Student: The target is a DUF1292 domain-containing protein from the Terrabacteria group: MKKEYDVVVLEDGLEYAVIDEITKNGNTYVYLVNVQDEEDFCIRKVVENDTEKFLVGLSSNEEFDEALLYFVNKNNYNLA

The starting binder is an antibody Fv: VH: EVQLVESGGGLVQPGGSLRLSCAASGFKSKNYYIHWVRQAPGKGLEWVAEFLPRLEIAYYADSVKGRFTISADTSKNTAYLQMNSLRAEDTAVYYCARQLLPGRIGGLYIKLDYWGQGTLVTVSS VL: DIQMTQSPSSLSASVGDRVTITCRASQSIDDKLAWYQQKPGKAPKLLIYSADYLESGVPSRFSGSRSGTDFTLTISSLQPEDFATYYCQQHDGLPWTFGQGTKVEIK

The two are predicted to dock like this:
């Protein structure tokens, strides 16, 4: 099955596909892949003010690895 | 150019140990699952194990669990398969293959797109 | 474990023939199936992923299809370089499992 993804432009001016989203422990994370380079991925946190949602970088390598583990576990075999 | 090269195979007695290497070039192995797949002489393919170096997580087939351990040295772009308590039924050509991490996330495009040429392990008295 | 039952185990065919190989999963695996080609003394080569997507660089005479838990690899016009063993492989659940293989031989 072919899937279409929403595309966002990040601060580097490049387009990224929004591959997956997860909310865990009160934080919402998105997994992003550069549309022109499938090896170039990142994770951002969704933050929201009264008028808009935007994506921010994570605070540490530890937060990144924790969030990556959430995505890996979510997508590990039948999305259990 | 993407390459995977296995090494470390050889002849070993039952109960012995070997360590196989999977040297990667042309890509950063930290962002890929590395899989080991084996093939006994004249037989089909059998998945053995997978490892994600970035998070240091591994899964093993029941036939090797407790005896085989995957590790990696990301500074050398190399994964390892430590094989202990070897048995005659472990005799096979061992291949390593890669799977892109983002392909697993989102669920649709999982593939082993590059394979090494294999290294033969013979377990015989 | 998810069992992949592949048929036939071998077949003989001539250059130019249409060849069909089937693989049946023991349970629903959605489209989470790949096809590999292996020649003697060589590593497997990916042909088809996600049941029916052609890997880059693979000739268009190869195609994949799915009907429920039945998957088919088709070679529309067999060429001399296509004599090999073909494997299906599921990745819906651990352990990943392969079909037992189909050897395609020259008639």
């Amino acid at each position: 099955m072919k899937k279409e993804y929403d595309v966002v432009v990040l601060e580097d001016g490049l387009e990224y596909a929004v591959i997956d989203e997860i909310t865990k422990n009160g934080n919402t994370y998105v997994y992003l892949v550069n549309v022109q380079d499938e090896e170039d991925f990142c994770i951002r946190k969704v933050v929201e003010n009264d008028t808009e949602k935007f994506l921010v970088g994570l605070s540490s390598n530890e937060e990144f690895d924790e969030a990556l583990l959430y995505f890996v576990n979510k997508n590990n075999y039948n999305l259990a | 150019e993407v390459q995977l090269v296995e090494s470390g195979g050889g002849l070993v007695q039952p109960g012995g140990s070997l360590r196989l290497s999977c040297a990667a070039s042309g890509f950063k192995s930290k962002n890929y699952y590395i899989h080991w797949v084996r093939q006994a002489p004249g037989k089909g393919l059998e998945w053995v194990a997978e490892f994600l170096p970035r998070l240091e997580i591994a899964y093993y087939a029941d036939s090797v669990k407790g005896r085989f351990t995957i590790s990696a040295d990301t500074s050398k772009n190399t994964a390892y398969l430590q094989m202990n308590s070897l048995r005659a039924e472990d005799t096979a050509v061992y291949y390593c293959a890669r799977q892109l991490l983002p392909g697993r996330i989102g669920g649709l495009y999982i593939k082993l797109d590059y394979w090494g040429q294999g290294t033969l392990v013979t377990v015989s008295s | 474990d998810i069992q992949m039952t592949q048929s036939p185990s071998s077949l003989s065919a001539s250059v130019g023939d249409r060849v069909t190989i089937t693989c049946r999963a023991s349970q629903s695996i959605d489209d989470k199936l790949a096809w590999y080609q292996q020649k003697p003394g060589k590593a497997p080569k990916l042909l088809i992923y996600s049941a029916d997507y052609l890997e880059s660089g693979v000739p268009s005479r190869f195609s994949g299809s799915r009907s429920g838990t039945d998957f088919t690899l088709t070679i529309s016009s067999l060429q001399p370089e296509d004599f090999a063993t073909y494997y299906c492989q599921q990745h819906d659940g651990l352990p990943w499992t392969f079909g037992q293989g189909t050897k395609v031989e020259i008639k």

How does it sit?

Tutor: Every structure and outcome here is a model's prediction, plausible but unverified by measurement. Numbering is sequential along each chain; binder residues are marked heavy or light, and the rest are the target's. Heavy L55, L101, P102 and I105 cover a largely hydrophobic surface including Y31, F41, L68 and F71. The light chain reaches K2 and Y77, near the target's two ends.

Student: Heavy I105 rests on Y31 and F71, light D92 has a backbone hydrogen bond with N78, and light D31 has no steady partner. What about heavy I to F at position 105, with light D to E at position 31 and D to G at position 92?

Tutor: Predicted binding is reduced. Heavy F105 adds L68, V72 and N75, light G92 keeps the bond, and light E31 stays free. Heavy L55 loses V72, perhaps through crowding, but the contacts give no clear explanation.

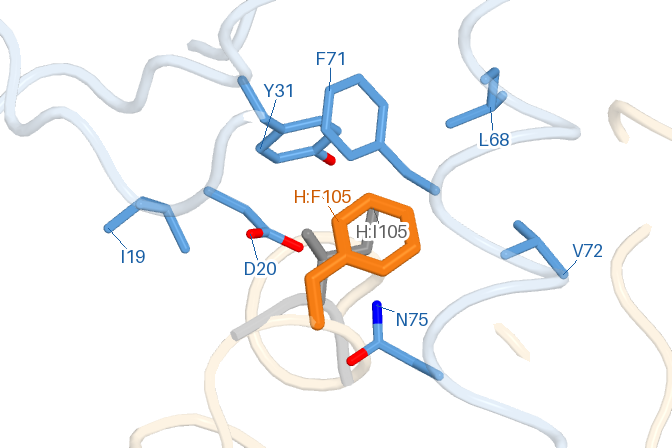
Heavy I to F at position 105 near Y31 and F71, with the old side chain gray, the new orange and target residues blue. In every panel, a dashed line is a polar contact in that particular model; some don't hold up in repeat predictions, and the text doesn't count them.

Student: Heavy L101 touches F41 and L68, and light L94 touches Y77. How do heavy L to E at position 101 and light L to V at position 94 fare?

Tutor: They are predicted to diminish binding sharply. No reliable pose emerges; burying a carboxylate among hydrophobic residues is a likely cost.

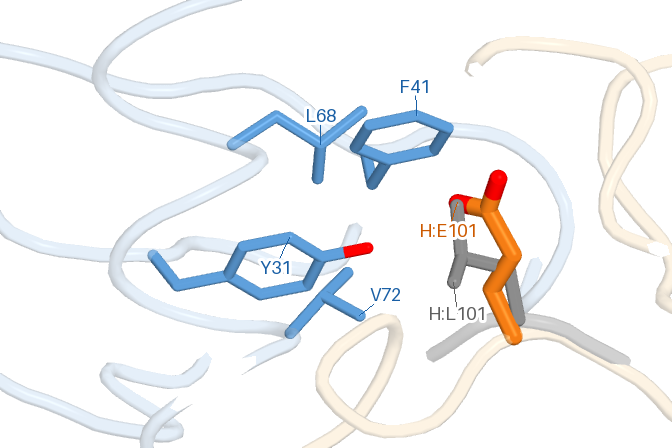
Heavy L to E at position 101, overlaid on the earlier pose near F41 and L68.

Student: And heavy L to A at position 100, I to P at position 105 and G to S at position 106? The originals meet E38 and E39, Y31 and F71, and N75, respectively.

Tutor: This variant is predicted to bind worse. Its placement is uncertain. Alanine offers less packing, while adding proline and removing glycine may distort the loop.

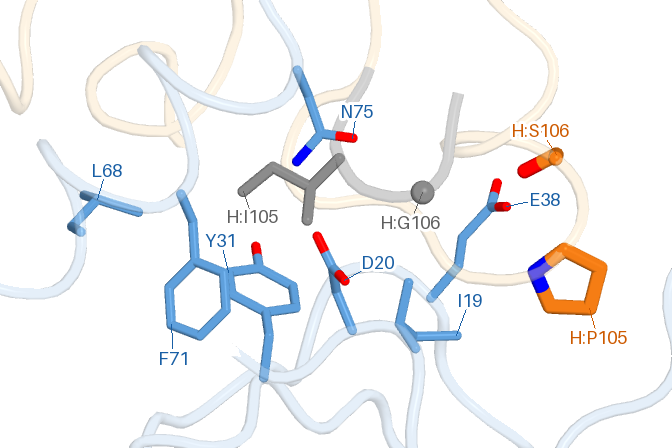
Heavy I to P at position 105 and G to S at position 106, overlaid on the earlier pose near Y31, F71 and N75.

Student: Heavy N31 touches F41, light D92 bonds to N78, and light G93 grazes Y77. What of heavy N to F at position 31, with light D to G at position 92 and G to N at position 93?

Tutor: Predicted binding is improved, making this the incumbent. Heavy F31 spans F41 and F64, light G92 lets go of N78, and light N93 brushes N76. Aromatic packing may outweigh contacts lost elsewhere, though no replacement is isolated.

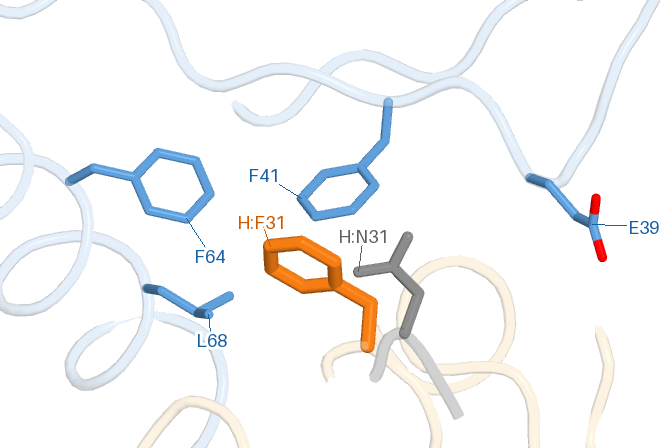
Heavy N to F at position 31 near F41 and F64.

Student: With heavy F31 on those rings and heavy Y33 skimming V72 and N76, what about heavy F to W at position 31 and Y to I at position 33?

Tutor: Predicted binding is greatly reduced, with no dependable pose. Tryptophan may be too large, or branched isoleucine may unsettle the loop.

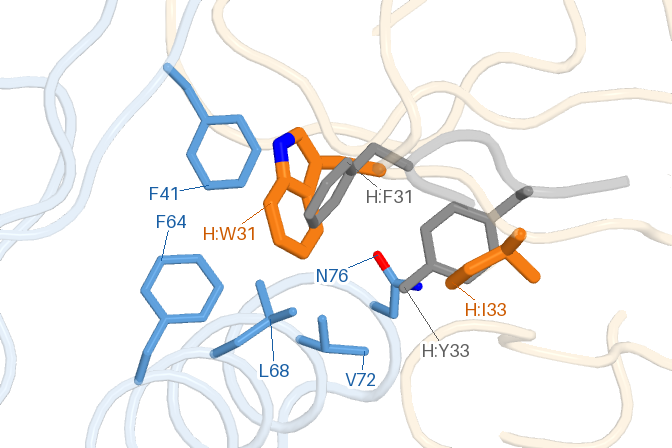
Heavy F to W at position 31 and Y to I at position 33, with F41, F64 and V72.

Student: Heavy Y59 now just reaches Y77, and light Y53 just reaches K2. What do heavy Y to L at position 59 and light Y to L at position 53 do?

Tutor: Predicted binding is essentially unchanged, so the incumbent stays. Heavy L59 lies against L79 and light L53 against K2, suggesting neither ring is essential.

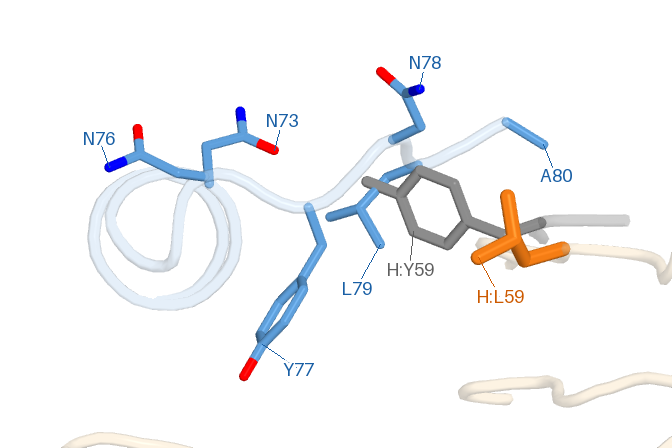
Heavy Y to L at position 59 near Y77 and L79.

Student: Heavy R54 leans on F64 and forms a salt bridge with D65; light D30 is free. What about heavy R to G at position 54 and light D to V at position 30?

Tutor: The pair is predicted to bind far worse. Heavy G54 only grazes L69, light V30 stays free, and the pose shifts, taking heavy F31 off F41 and F64. A substantial side chain at heavy position 54 probably braces this region.

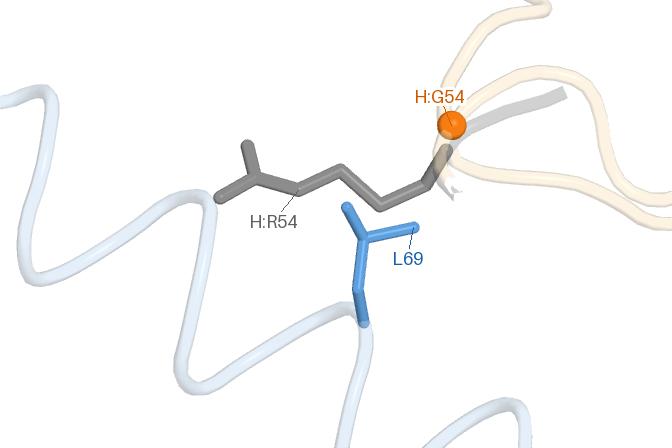
Heavy R to G at position 54 near L69, with the old binder overlaid on the new pose.

Student: Then heavy R to Y at position 54 and L to A at position 100, with light K to Y at position 32? The arginine meets F64 and D65, the leucine E38 and E39, and the lysine nothing steadily.

Tutor: Predicted binding is much reduced, and no trustworthy pose forms. Both variants with heavy A100 so far lack one, making lost leucine packing a suspect.

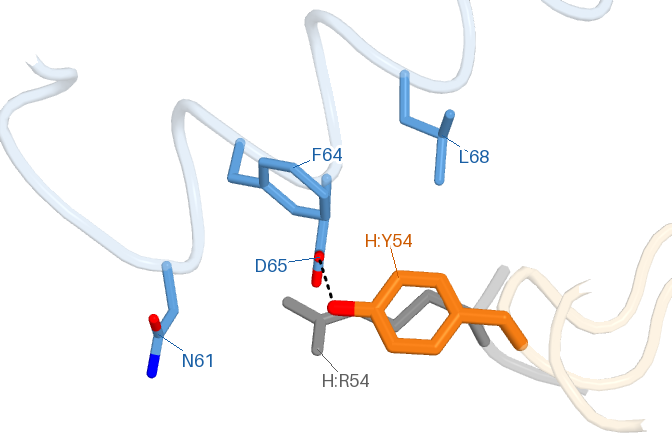
Heavy R to Y at position 54 with F64, D65 and L68.

Student: Suppose heavy R to Y at position 54, again beside F64 and D65, comes with heavy K to G at position 30, which lacks a partner?

Tutor: Together they are predicted to boost binding, and both carry forward. Heavy Y54 lies against F64, D65 and L68 and hydrogen-bonds to D65; heavy F31 gains L68. Tyrosine seems suited to a hydrophobic patch with an acidic rim, though heavy G30, still free, could help the loop settle.

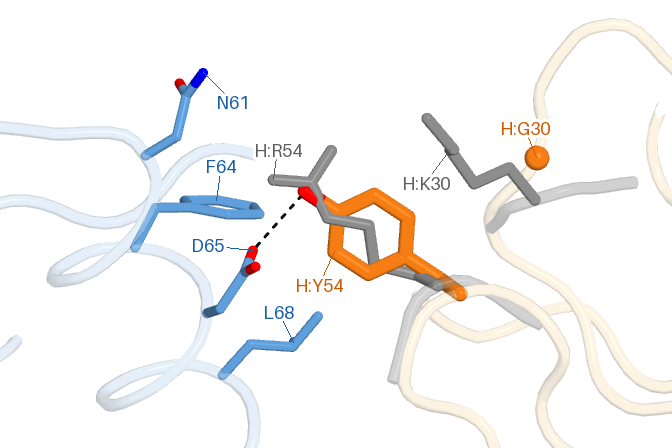
Heavy R to Y at position 54 and K to G at position 30, with F64, D65 and L68.

Student: What about heavy G to L at position 103 and light K to Y at position 32, where neither original holds a contact?

Tutor: Predicted binding is about the same; neither is kept. Heavy L103 meets I19 and Y31, and light Y32 brushes L79. The pose shifts, separating heavy L101 from L68 and heavy R104 from N76, so gains and losses may cancel.

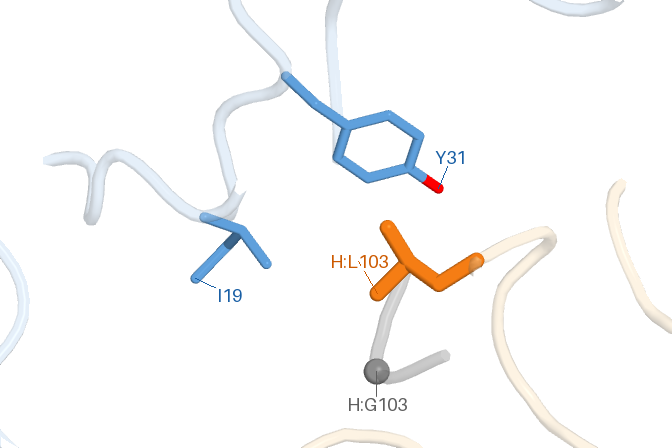
Heavy G to L at position 103 near I19 and Y31, with the old binder overlaid on the new pose.

Student: K2 has a backbone hydrogen bond with light S50 and a salt bridge with light D52. How about light S to F at position 50 and D to N at position 52?

Tutor: The incumbent stays, with predicted binding roughly unchanged. Light F50 finds no partner and light N52 hardly reaches K2, so those polar links probably contribute little.

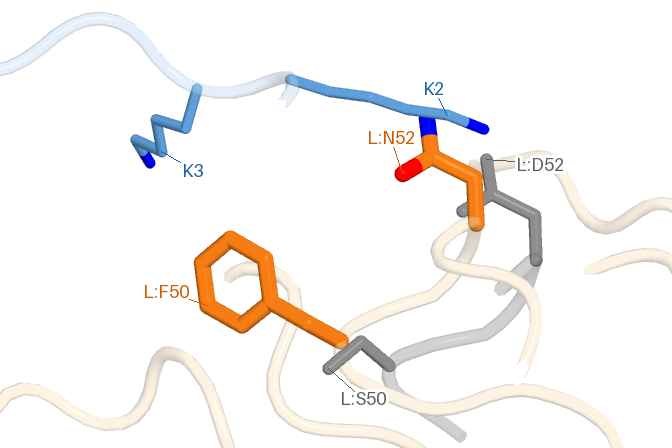
Light S to F at position 50 and D to N at position 52 near K2 and K3.

Student: Heavy E50 grazes N76, and light N93 now rests on L79. What of heavy E to W at position 50 and light N to R at position 93?

Tutor: They are predicted to diminish binding severely. Heavy W50 presses on N76 and light R93 skims N78, but heavy R104 loses its N76 bond and heavy I105 leaves Y31 and F71. Added bulk may displace that loop.

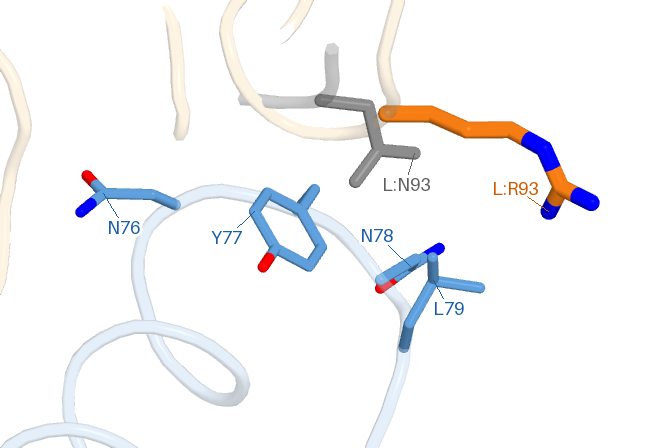
Light N to R at position 93 near N78 and L79.

Student: And light K to Y at position 32 with H to S at position 91? Neither original touches the target steadily.

Tutor: This variant is predicted to bind better and becomes the incumbent. Light Y32 covers L79 and A80, while light S91 brushes L79. L79 also gains heavy I110 and a backbone-to-backbone hydrogen bond with light G92. The same tyrosine brings no net gain alongside heavy L103, so serine may make room for the target's tail.

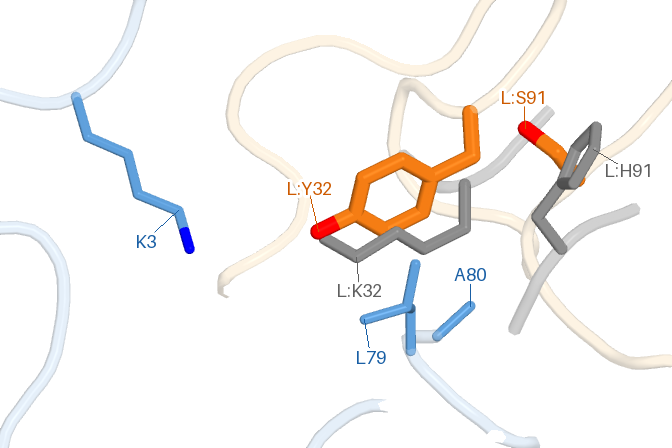
Light K to Y at position 32 and H to S at position 91 near L79 and A80.

Student: Heavy E56 is free, and heavy G106 skims K3, Y5 and I19. What about heavy E to D at position 56 and G to V at position 106?

Tutor: Predicted binding is sharply reduced. Heavy D56 stays free and heavy V106 meets I19, but heavy L108 loses Y5 and I19, and heavy P102 its backbone bond to Y31. The loop may need glycine's flexibility.

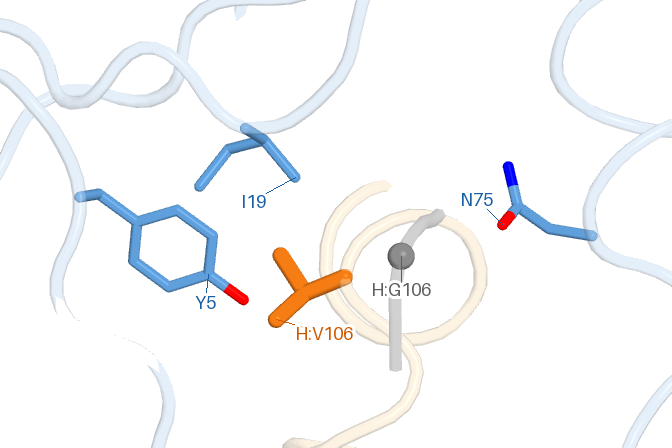
Heavy G to V at position 106 near Y5 and I19.

Student: How do heavy Y to L at position 33 and I to L at position 57 fare? Both originals graze V72 and N76, the isoleucine also L69 and N73.

Tutor: The variant is predicted to bind worse. Heavy L33 loses contact, heavy L57 brushes only L69 and V72, and a shifted pose takes heavy L52 and L55 off V72. The originals may support their neighbours.

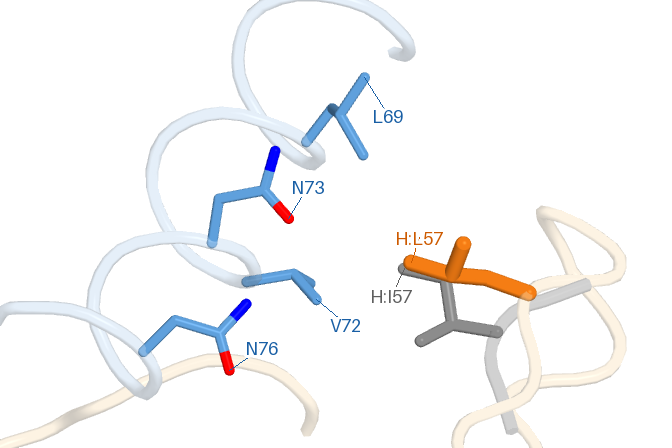
Heavy I to L at position 57 near L69 and V72.

Student: Heavy G103 is free, and heavy G106 skims K3, Y5 and I19. What about heavy G to L at position 103 with G to V at position 106?

Tutor: Predicted binding is greatly reduced. Heavy L103 meets E38 and heavy V106 meets I19. Again heavy L108 loses I19 and heavy P102 its Y31 bond, pointing toward the shared valine.

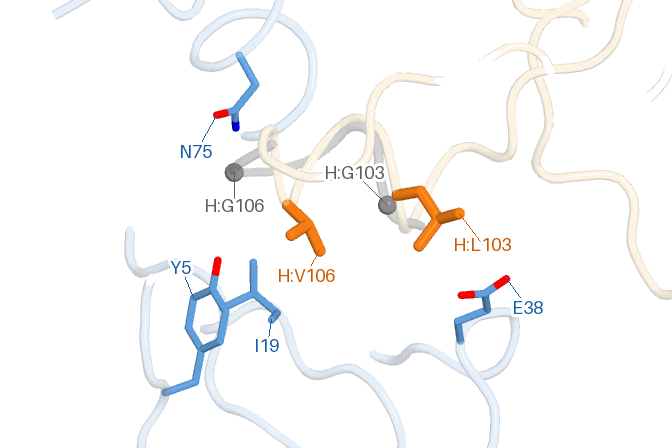
Heavy G to L at position 103 and G to V at position 106 near E38 and I19.

Student: Which design is best overall?

Tutor: The incumbent, predicted to bind far better than the start: VH: EVQLVESGGGLVQPGGSLRLSCAASGFKSGFYYIHWVRQAPGKGLEWVAEFLPYLEIAYYADSVKGRFTISADTSKNTAYLQMNSLRAEDTAVYYCARQLLPGRIGGLYIKLDYWGQGTLVTVSS VL: DIQMTQSPSSLSASVGDRVTITCRASQSIDDYLAWYQQKPGKAPKLLIYSADYLESGVPSRFSGSRSGTDFTLTISSLQPEDFATYYCQQSGNLPWTFGQGTKVEIK

It carries heavy G30, F31 and Y54 with light Y32, S91, G92 and N93, and its interface is confidently modelled.

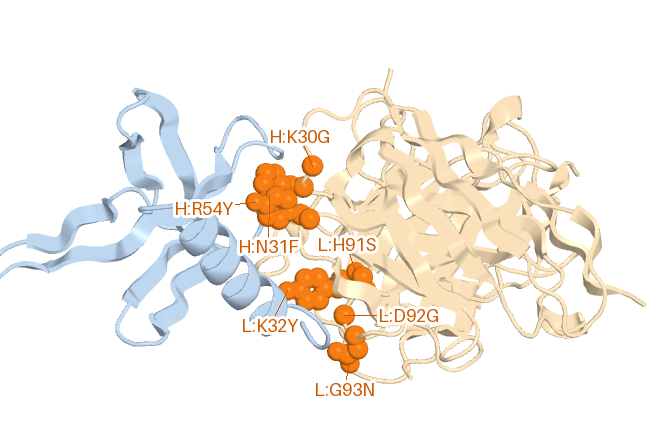
The final complex, target pale blue and binder pale orange, with side chains that differ from the start as orange spheres.

Student: What does this target want from a binder?

Tutor: The predictions favor aromatic heavy F31 and Y54 over F41, F64 and L68, with a hydroxyl for D65. They favor aliphatic heavy L55, L101, I105 and L108 on the hydrophobic surface, and heavy L100 beside E38 and E39. At the tail, they favor light Y32 with small light S91 and G92, combining packing with backbone bonds to L79 and A80.

Since replacements come in groups, individual lessons are inferences. Still, the predictions favor avoiding charge at heavy position 101, shrinkage at heavy positions 33, 54 and 100, combined bulk at heavy position 50 and light position 93, and loss of heavy G106.